Researcher: A phenylalanine sits on a loop beside an acidic helix in our target, a Bacteroidales co-chaperone DjlA N-terminal domain-containing protein. How does the antibody Fv meet it?

The target sequence: MLKRDFIMVQIEELGKVLAQLFDIRHDSNDGKSASLIDTLYTSLKIDKHQALTMDLETLRIKLDQGDHAGLQRMELIAKTMLEESFHNSIEARALLTKAKDILTYIQKSDQTFSLERVELIDFISNLLKD

The starting Fv: VH: QVQLVQSGAEVKKPGSSVKVSCKASGGTLSSLLIHWVRQAPGQGLEYLGYIADSIDETNYNEKFKGRVTITADKSTSTAYMELSSLRSEDTAVYYCARLGFGLYSSKQSYWGQGTMVTVSS VL: DVVMTQSPLSLPVTLGQPASISCRSSQSLEVFPGIYGLYWFQQRPGQSPRRLIYKASNRSSGVPDRFSGSGSGTDFTLKISRVEAEDVGVYYCMQVAHFPLTFGQGTKLEIK

A model of the two together, with the target as the first chain:
Amino acid sequence: MLKRDFIMVQIEELGKVLAQLFDIRHDSNDGKSASLIDTLYTSLKIDKHQALTMDLETLRIKLDQGDHAGLQRMELIAKTMLEESFHNSIEARALLTKAKDILTYIQKSDQTFSLERVELIDFISNLLKD
Amino acid sequence: QVQLVQSGAEVKKPGSSVKVSCKASGGTLSSLLIHWVRQAPGQGLEYLGYIADSIDETNYNEKFKGRVTITADKSTSTAYMELSSLRSEDTAVYYCARLGFGLYSSKQSYWGQGTMVTVSS
Amino acid sequence: DVVMTQSPLSLPVTLGQPASISCRSSQSLEVFPGIYGLYWFQQRPGQSPRRLIYKASNRSSGVPDRFSGSGSGTDFTLKISRVEAEDVGVYYCMQVAHFPLTFGQGTKLEIK
Repeated sequence: MLKRDFIMVQIEELGKVLAQLFDIRHDSNDGKSASLIDTLYTSLKIDKHQALTMDLETLRIKLDQGDHAGLQRMELIAKTMLEESFHNSIEARALLTKAKDILTYIQKSDQTFSLERVELIDFISNLLKD
Repeated sequence: QVQLVQSGAEVKKPGSSVKVSCKASGGTLSSLLIHWVRQAPGQGLEYLGYIADSIDETNYNEKFKGRVTITADKSTSTAYMELSSLRSEDTAVYYCARLGFGLYSSKQSYWGQGTMVTVSS
Repeated sequence: DVVMTQSPLSLPVTLGQPASISCRSSQSLEVFPGIYGLYWFQQRPGQSPRRLIYKASNRSSGVPDRFSGSGSGTDFTLKISRVEAEDVGVYYCMQVAHFPLTFGQGTKLEIK
């Protein structure tokens, strides 16, 4: 009960970092975006290379961190990758591809309705086709 | 920028069917995520369902399940909503929309111009 | 289905004065920690709806600063700091946290 409330506060705080990253999506100041992205990966206790290269089941287990919030943290990682793709043209397609794969895995694994997840997959799919 | 253009107004008899089209134009979309909403004259908004082509998913408001069919044709960037067994209570303006979260799709939602469907004997 | 209850349903306002619209849901609209699946739409006379606010408090692009959204859980508010003539229309809250998506009854804003 208290542990669950603490986990939700931690995940909420990371969502606020994502909101800041979104606010600068089209800004040319890569220093601020890199700092926010680093904060997200550091807080989730995973480095970017691991996140990009791990298979999805292994990634879920690592992000679960023993508190059963693995799918929620996977969603944060996918959103982080989406936002980074706007600041990293070299890796953009790899980031978008992995973000889509993560969200699709969550969609199949989570029985809870999420319109946002459906729209994210659609949005990323369109970015990958242009 | 994307625009949603709907088919024209229709007058139908009770018991018949109507199929409303919604064409996405002004851009190239590789997938379609289209919501359908209706509004009876002088009344509020009512949700019908959506199609999400990118994940092969359709989802219908249970109130209309069995009467509503939502489909899409990627080659023409067009979504369709068909409502069968029409009743006078189905008289409404029918809208297609991309609702979006604004964080991940474009900065605004897109709504079609609406299609008036009148059901009268 | 999640019931969305708006108050008031009719809102006459003097030009230049503030307006406030309440929306209450029968279930929590939290879709992710700290994120609420609550939208506000404006429908001007004779027009299609247009999104003003997404995720309870985020203003859509092109929406004037005089519009703001707030709230959490089951209680949400749309505020217009200074009503202008172009703000005439019907305002709807909509929840996107639960399927089917559902709307409030609408609030008709008029200049008195």

Modeller: Every structure and effect described here is a structural model's prediction, plausible but not verified by measurement. HC and LC mark the antibody's heavy and light chains, numbered sequentially, and unlabelled residues are the target's.

That phenylalanine, Phe113, lies against HC Tyr50, LC Phe99 and LC Leu101. Along the helix, HC Leu33 covers Val118, Glu119 and Asp122, HC His35 hydrogen-bonds to Glu119, and HC Arg98 forms a salt bridge with Asp122.

Researcher: Is HC A52F with LC V96F a neutral change for binding?

Modeller: No, it's predicted to be detrimental. HC Ala52 only grazes Val118, whereas phenylalanine covers Val118, Ile121 and Asp122. LC residue 96 trades Leu115 for Glu116, and HC Ser31 loses its hydrogen bonds to Asn126. Either ring may be too bulky. The start remains the running best.

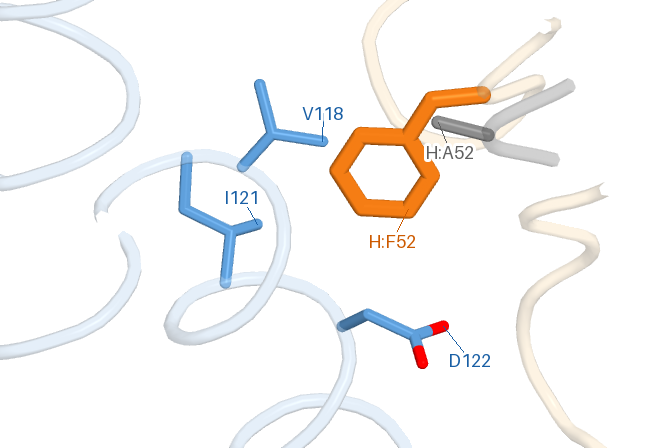
HC A52F beside Val118, Ile121 and Asp122, with the old side chain gray, the new one orange and target residues blue. Only one of the repeated predictions is pictured each time, with dashes for its possible hydrogen bonds; the discussion ignores those that don't recur across predictions.

Researcher: Is the LC G34S, LC Y54H mutant predicted to bind more strongly?

Modeller: No, it appears comparable, and is set aside. LC residue 34 skims Glu12 either way, and LC framework position 54 has no lasting contact. HC Gly100 and HC Phe101 lose backbone hydrogen bonds to Glu119 without evident cost.

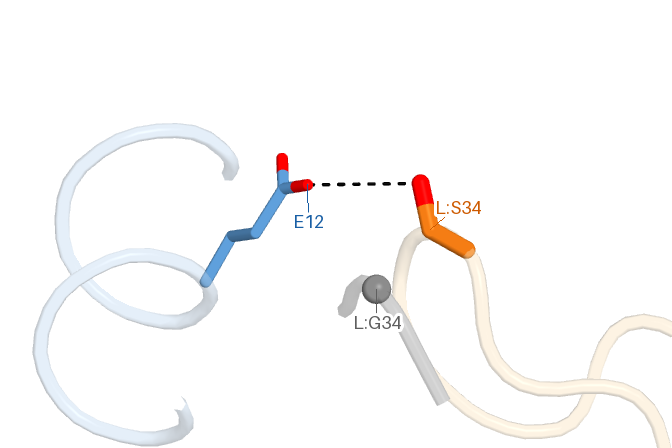
LC G34S beside target Glu12.

Researcher: Up, down, or flat: binding after HC H35W?

Modeller: Down, in the prediction. Tryptophan keeps histidine's contact with Leu115 but loses its hydrogen bond to Glu119, and the HC Leu103 backbone releases Arg25. The smaller polar ring probably suits this spot beside a carboxylate, so histidine stays.

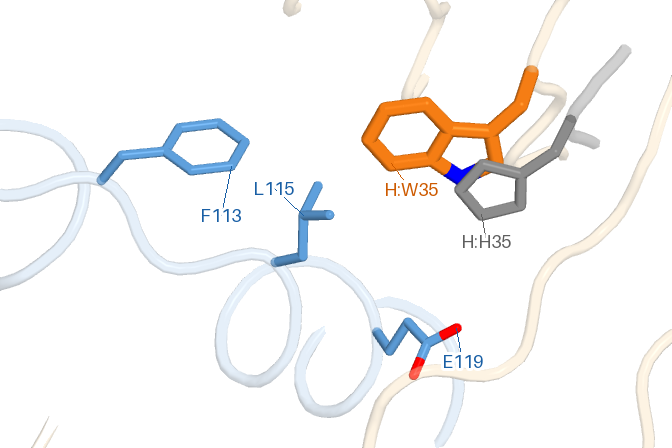
HC H35W with target Phe113, Leu115 and Glu119.

Researcher: Suppose someone swaps in HC G102L and LC Y54M. Would that be an upgrade?

Modeller: No, it's modelled as more of a wash. Where glycine brushes Phe22, HC Leu102 meets Glu116, Leu120, Phe123 and Glu119, bonding to the last through its backbone. But HC Ser30, HC Ser31 and HC Gly100 lose hydrogen bonds, which may cancel the gain. LC Met54 stays off the target. Neither mutation is kept.

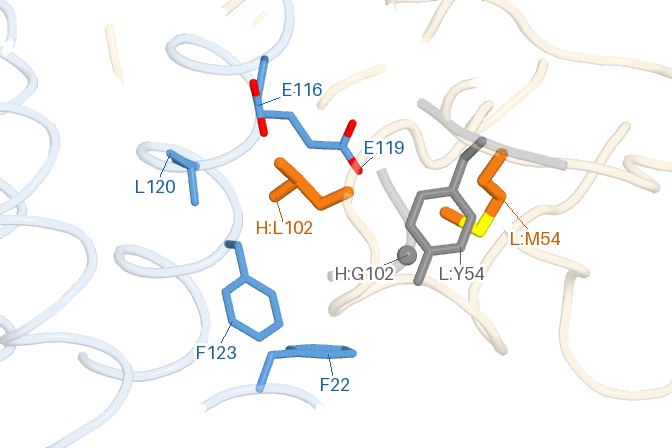
HC G102L and LC Y54M with target Phe22, Glu116, Glu119, Leu120 and Phe123.

Researcher: For binding, is HC L103G an upgrade or a downgrade?

Modeller: A predicted upgrade, and the new running best. Leucine rests on Phe22 and bonds to Arg25 through its backbone, while glycine only skirts Phe22, His26 and Glu119. The gains lie elsewhere: HC Tyr50 reaches Val118, HC Ala52 meets Asp122, and the HC Ser54 backbone bonds to Asp122. A more flexible CDR-H3 may let CDR-H2 settle against the helix.

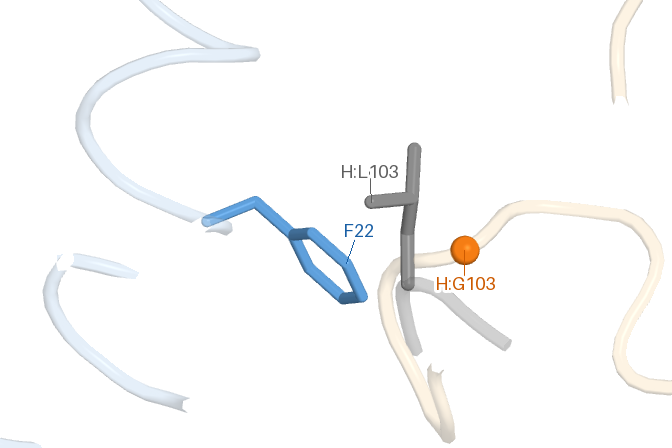
HC L103G beside target Phe22.

Researcher: Is HC A52R neutral as far as binding goes?

Modeller: No, it's expected to be detrimental, so alanine stays. Arginine turns a simple contact with Asp122 into a salt bridge and reaches Val118. However, HC Tyr50 leaves Val118, and HC Ser54 loses its packing and backbone bond to Asp122. The long side chain seems to displace its neighbours.

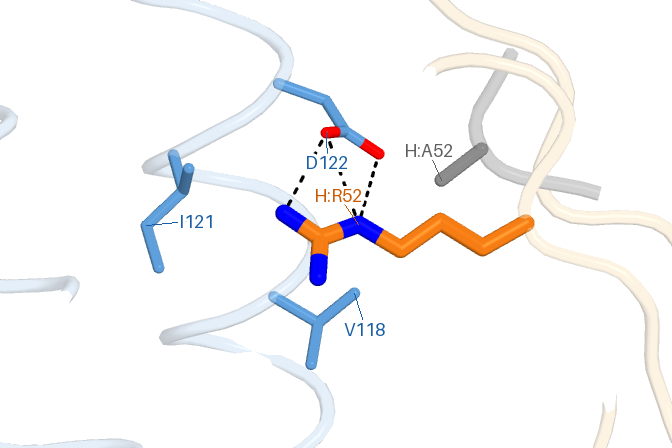
HC A52R with target Val118, Ile121 and Asp122.

Researcher: Is the LC F32L mutant predicted to bind more strongly?

Modeller: No, it looks comparable, and isn't carried forward. Phenylalanine lies across Ile11, Gln72, Glu75 and Leu76, while leucine hardly reaches Ile11, Lys79 and Glu116. HC contacts rearrange, with gains at Gln107 and mixed changes at Asp122. The ring's patch appears to be secondary.

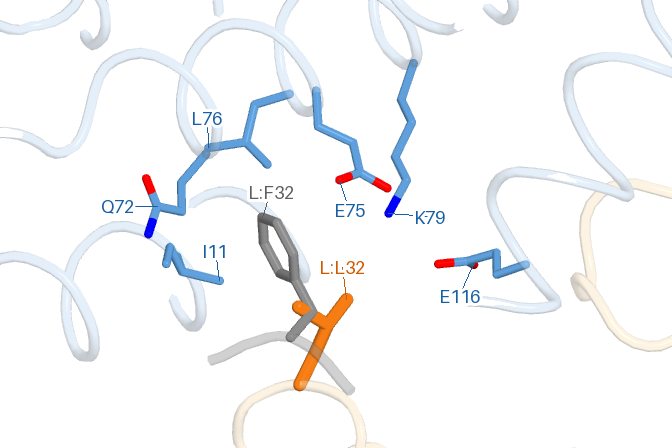
LC F32L with target Ile11, Gln72, Glu75, Leu76, Lys79 and Glu116.

Researcher: After LC H98K, is binding up, down, or flat?

Modeller: Flat, as computed. Both side chains sit at the fringe of Phe113. HC Tyr104 gains Leu82 and HC Lys107 loses a salt bridge to Asp23, leaving the running best unchanged.

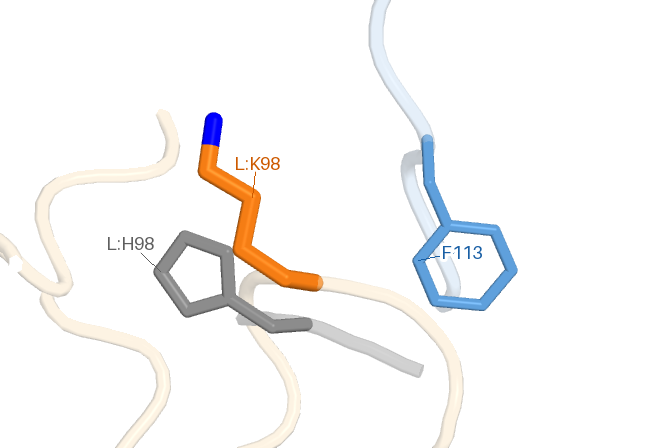
LC H98K beside target Phe113.

Researcher: Suppose HC S30T and HC S105T go in together. Would that be an upgrade?

Modeller: No, a predicted wash. HC residue 30 goes from grazing Asn126 to bonding with it through the backbone and touching Phe123 and Leu127. HC residue 105 keeps Phe123 and adds a hydrogen bond to Glu119. The contacts don't explain why this brings no benefit, and both serines stay.

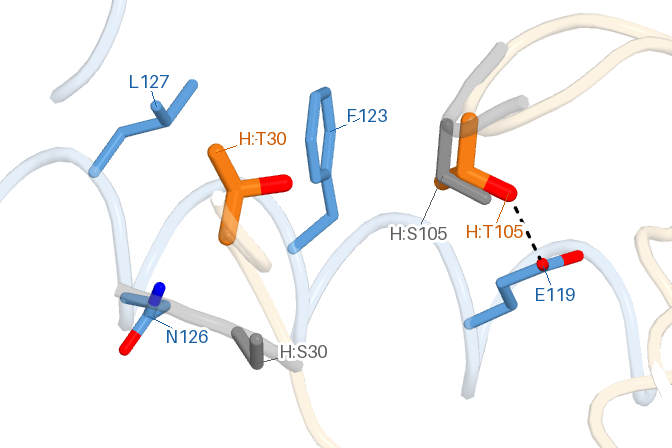
HC S105T and HC S30T with target Glu119, Phe123, Asn126 and Leu127.

Researcher: Is HC S54A with HC S105R an upgrade or a downgrade?

Modeller: An upgrade in predicted binding, and both join the running best. HC Ala54 gives up serine's side-chain hydrogen bond to Asp122 but keeps the backbone bond and packing. HC residue 105 leaves Phe123 for Phe22 and Phe86, hydrogen-bonding to His26 and forming a salt bridge with Glu83. Arginine's reach may help, though the pair shares the credit.

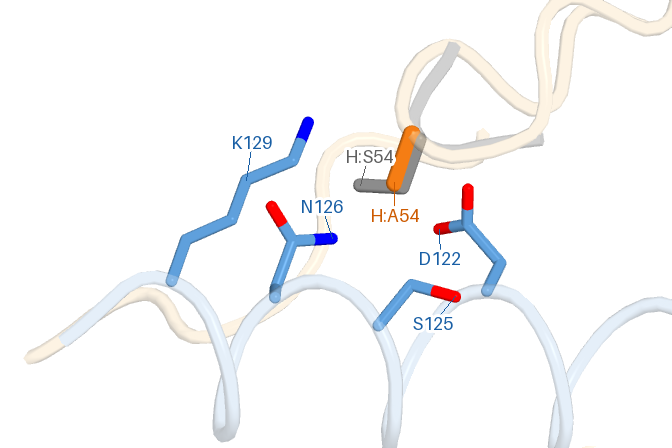
HC S54A with target Asp122, Ser125, Asn126 and Lys129.

Researcher: Is HC A54S with LC L101P a neutral change?

Modeller: No, it's modelled as detrimental, and is dropped. Serine regains its side-chain bond to Asp122 but loses the backbone bond and packing, and HC Ala52 and HC Ile55 also lose their hold there. LC residue 101 moves from Phe113 to Leu115. Either disturbance could be responsible.

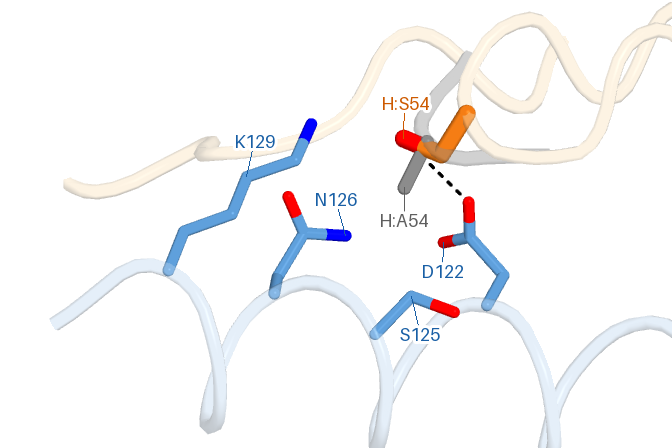
HC A54S with target Asp122, Ser125, Asn126 and Lys129.

Researcher: Is the LC L101H mutant predicted to bind more strongly?

Modeller: No, it appears to bind more weakly, so leucine stays. Histidine still touches Phe113, but LC Phe99 no longer does. A polar ring probably fits the nonpolar cluster around Phe113 less well.

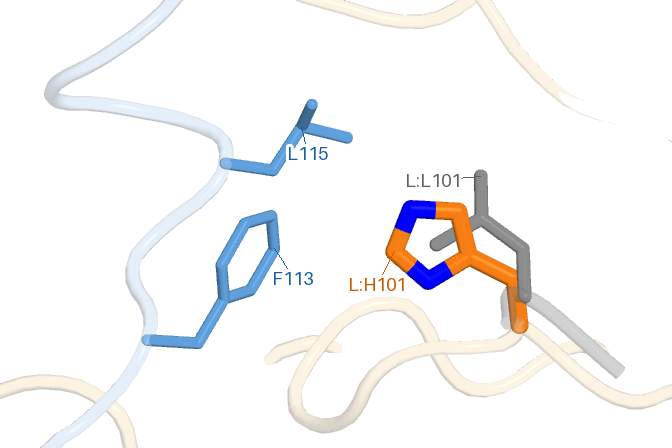
LC L101H with target Phe113 and Leu115.

Researcher: Up, down, or flat: binding after HC S106T and LC A97D?

Modeller: Down, by prediction, and neither is kept. Both positions make only glancing contact: HC residue 106 moves from Phe22 to Glu119, and LC residue 97 stays near Phe113. Contacts with Leu115 grow, but HC Glu57 loses Val118 and HC Arg105 loses Phe86. A new carboxylate near an acidic site may be unwelcome, but its effect isn't isolated.

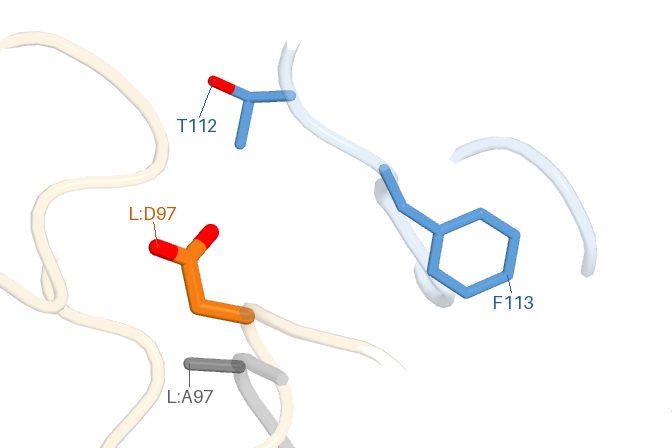
LC A97D with target Thr112 and Phe113.

Researcher: Suppose someone swaps in LC A97L. Would that be an upgrade?

Modeller: No, an expected downgrade. Leucine adds just a faint touch of Thr112 to alanine's with Phe113. Leu115 again gains contacts, while HC Glu57 loses Val118, HC Phe101 loses Glu119 and HC Tyr104 loses Leu120. Taken with the aspartate, this suggests that size matters here, whatever the charge. Alanine stays.

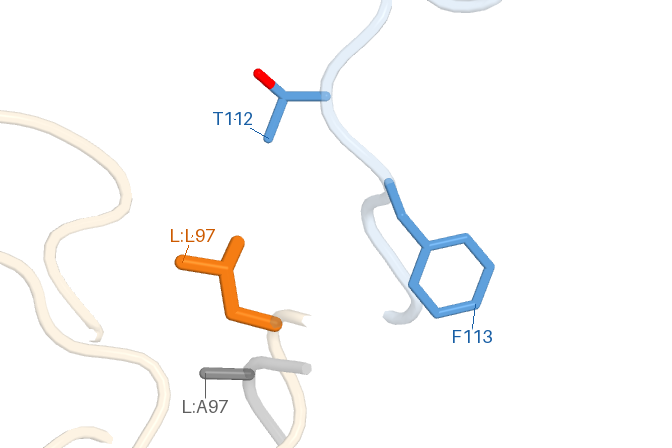
LC A97L with target Thr112 and Phe113.

Researcher: For binding, is HC K107I with LC L101I an upgrade or a downgrade?

Modeller: A computed downgrade, so the running best stands. HC residue 107 exchanges Phe22 for Phe123, while LC Ile101 keeps Phe113. The antibody shifts, gaining contact with Asn126 and Lys129 as HC His35, HC Tyr50 and HC Ala52 lose Leu115, Val118 and Asp122 respectively. The contacts don't single out a cause.

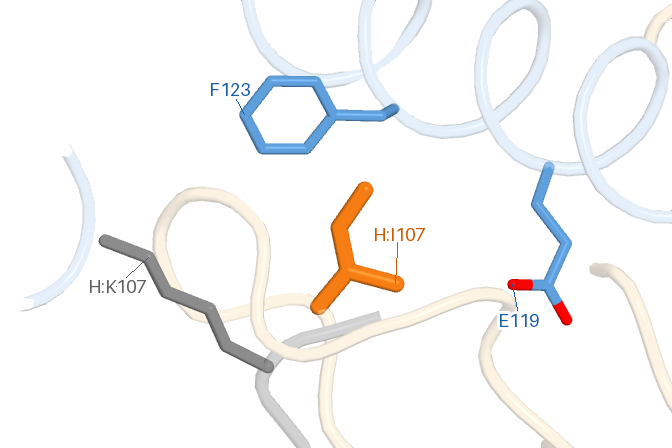
HC K107I with target Glu119 and Phe123, the old binder overlaid on the new pose.

Researcher: Is HC L33W with LC F99V neutral for binding?

Modeller: No, it's predicted to be detrimental, and both are left out. Tryptophan adds Leu115 to leucine's Val118 and Glu119, but HC Tyr50 loses Val118, HC Ala52 loses Asp122, and HC Ala54 loses its backbone bond there. LC Val99 still meets Phe113, with a smaller side chain. Crowding on the helix or the missing aromatic ring could account for it.

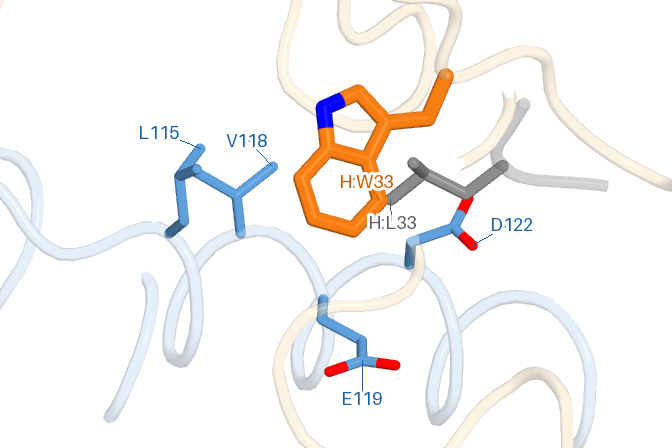
HC L33W with target Leu115, Val118, Glu119 and Asp122.

Researcher: Is the HC A52L, HC R105F mutant predicted to bind more strongly?

Modeller: Yes, it appears to, and it becomes the running best. Where alanine meets only Asp122, leucine also covers Val118 and Ile121. HC Phe105 gives up arginine's partners, including Glu83, to lie along Glu119, Leu120 and Phe123. The antibody repositions, with the HC Leu33 backbone bonding to Asp122 in place of HC Ala54's. Both mutations plausibly cover more of the helix's nonpolar surface, but their shares can't be separated.

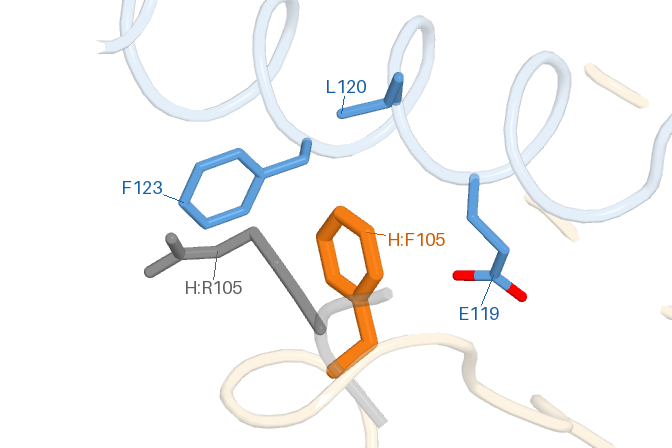
HC R105F with target Glu119, Leu120 and Phe123, the old binder overlaid on the new pose.

Researcher: Which design ranks highest overall?

Modeller: That one, which is predicted to be far better than the start. It differs from it by HC A52L, HC S54A, HC L103G and HC S105F, and its interface is modelled with confidence.

Its sequence: VH: QVQLVQSGAEVKKPGSSVKVSCKASGGTLSSLLIHWVRQAPGQGLEYLGYILDAIDETNYNEKFKGRVTITADKSTSTAYMELSSLRSEDTAVYYCARLGFGGYFSKQSYWGQGTMVTVSS VL: DVVMTQSPLSLPVTLGQPASISCRSSQSLEVFPGIYGLYWFQQRPGQSPRRLIYKASNRSSGVPDRFSGSGSGTDFTLKISRVEAEDVGVYYCMQVAHFPLTFGQGTKLEIK

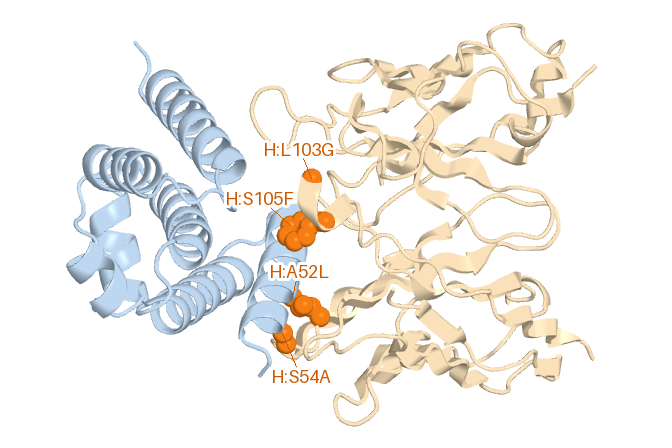
The whole final complex, with the target pale blue, the binder pale orange and side chains that differ from the start as orange spheres.

Researcher: What does this target want from a binder?

Modeller: The predictions favor nonpolar cover along the helix from Leu115 to Phe123, supplied by HC Leu33, HC Leu52, HC Ile55, HC Phe101 and HC Phe105. The helix's acids keep polar partners: HC Arg98 and HC Ser31 for Asp122, and the HC Gly100 backbone for Glu119. Around Phe113, they favor aromatic HC Tyr50 and LC Phe99 alongside aliphatic LC Leu101. Small residues do best at HC 103 and LC 97, although neither makes much contact.

They disfavor tryptophan at HC 35, arginine at HC 52, histidine at LC 101 and leucine at LC 97. Large rings at HC 33 and HC 52 are suspect too, though seen only in paired mutations. A new contact, even a salt bridge, is worth weighing against what its neighbours lose.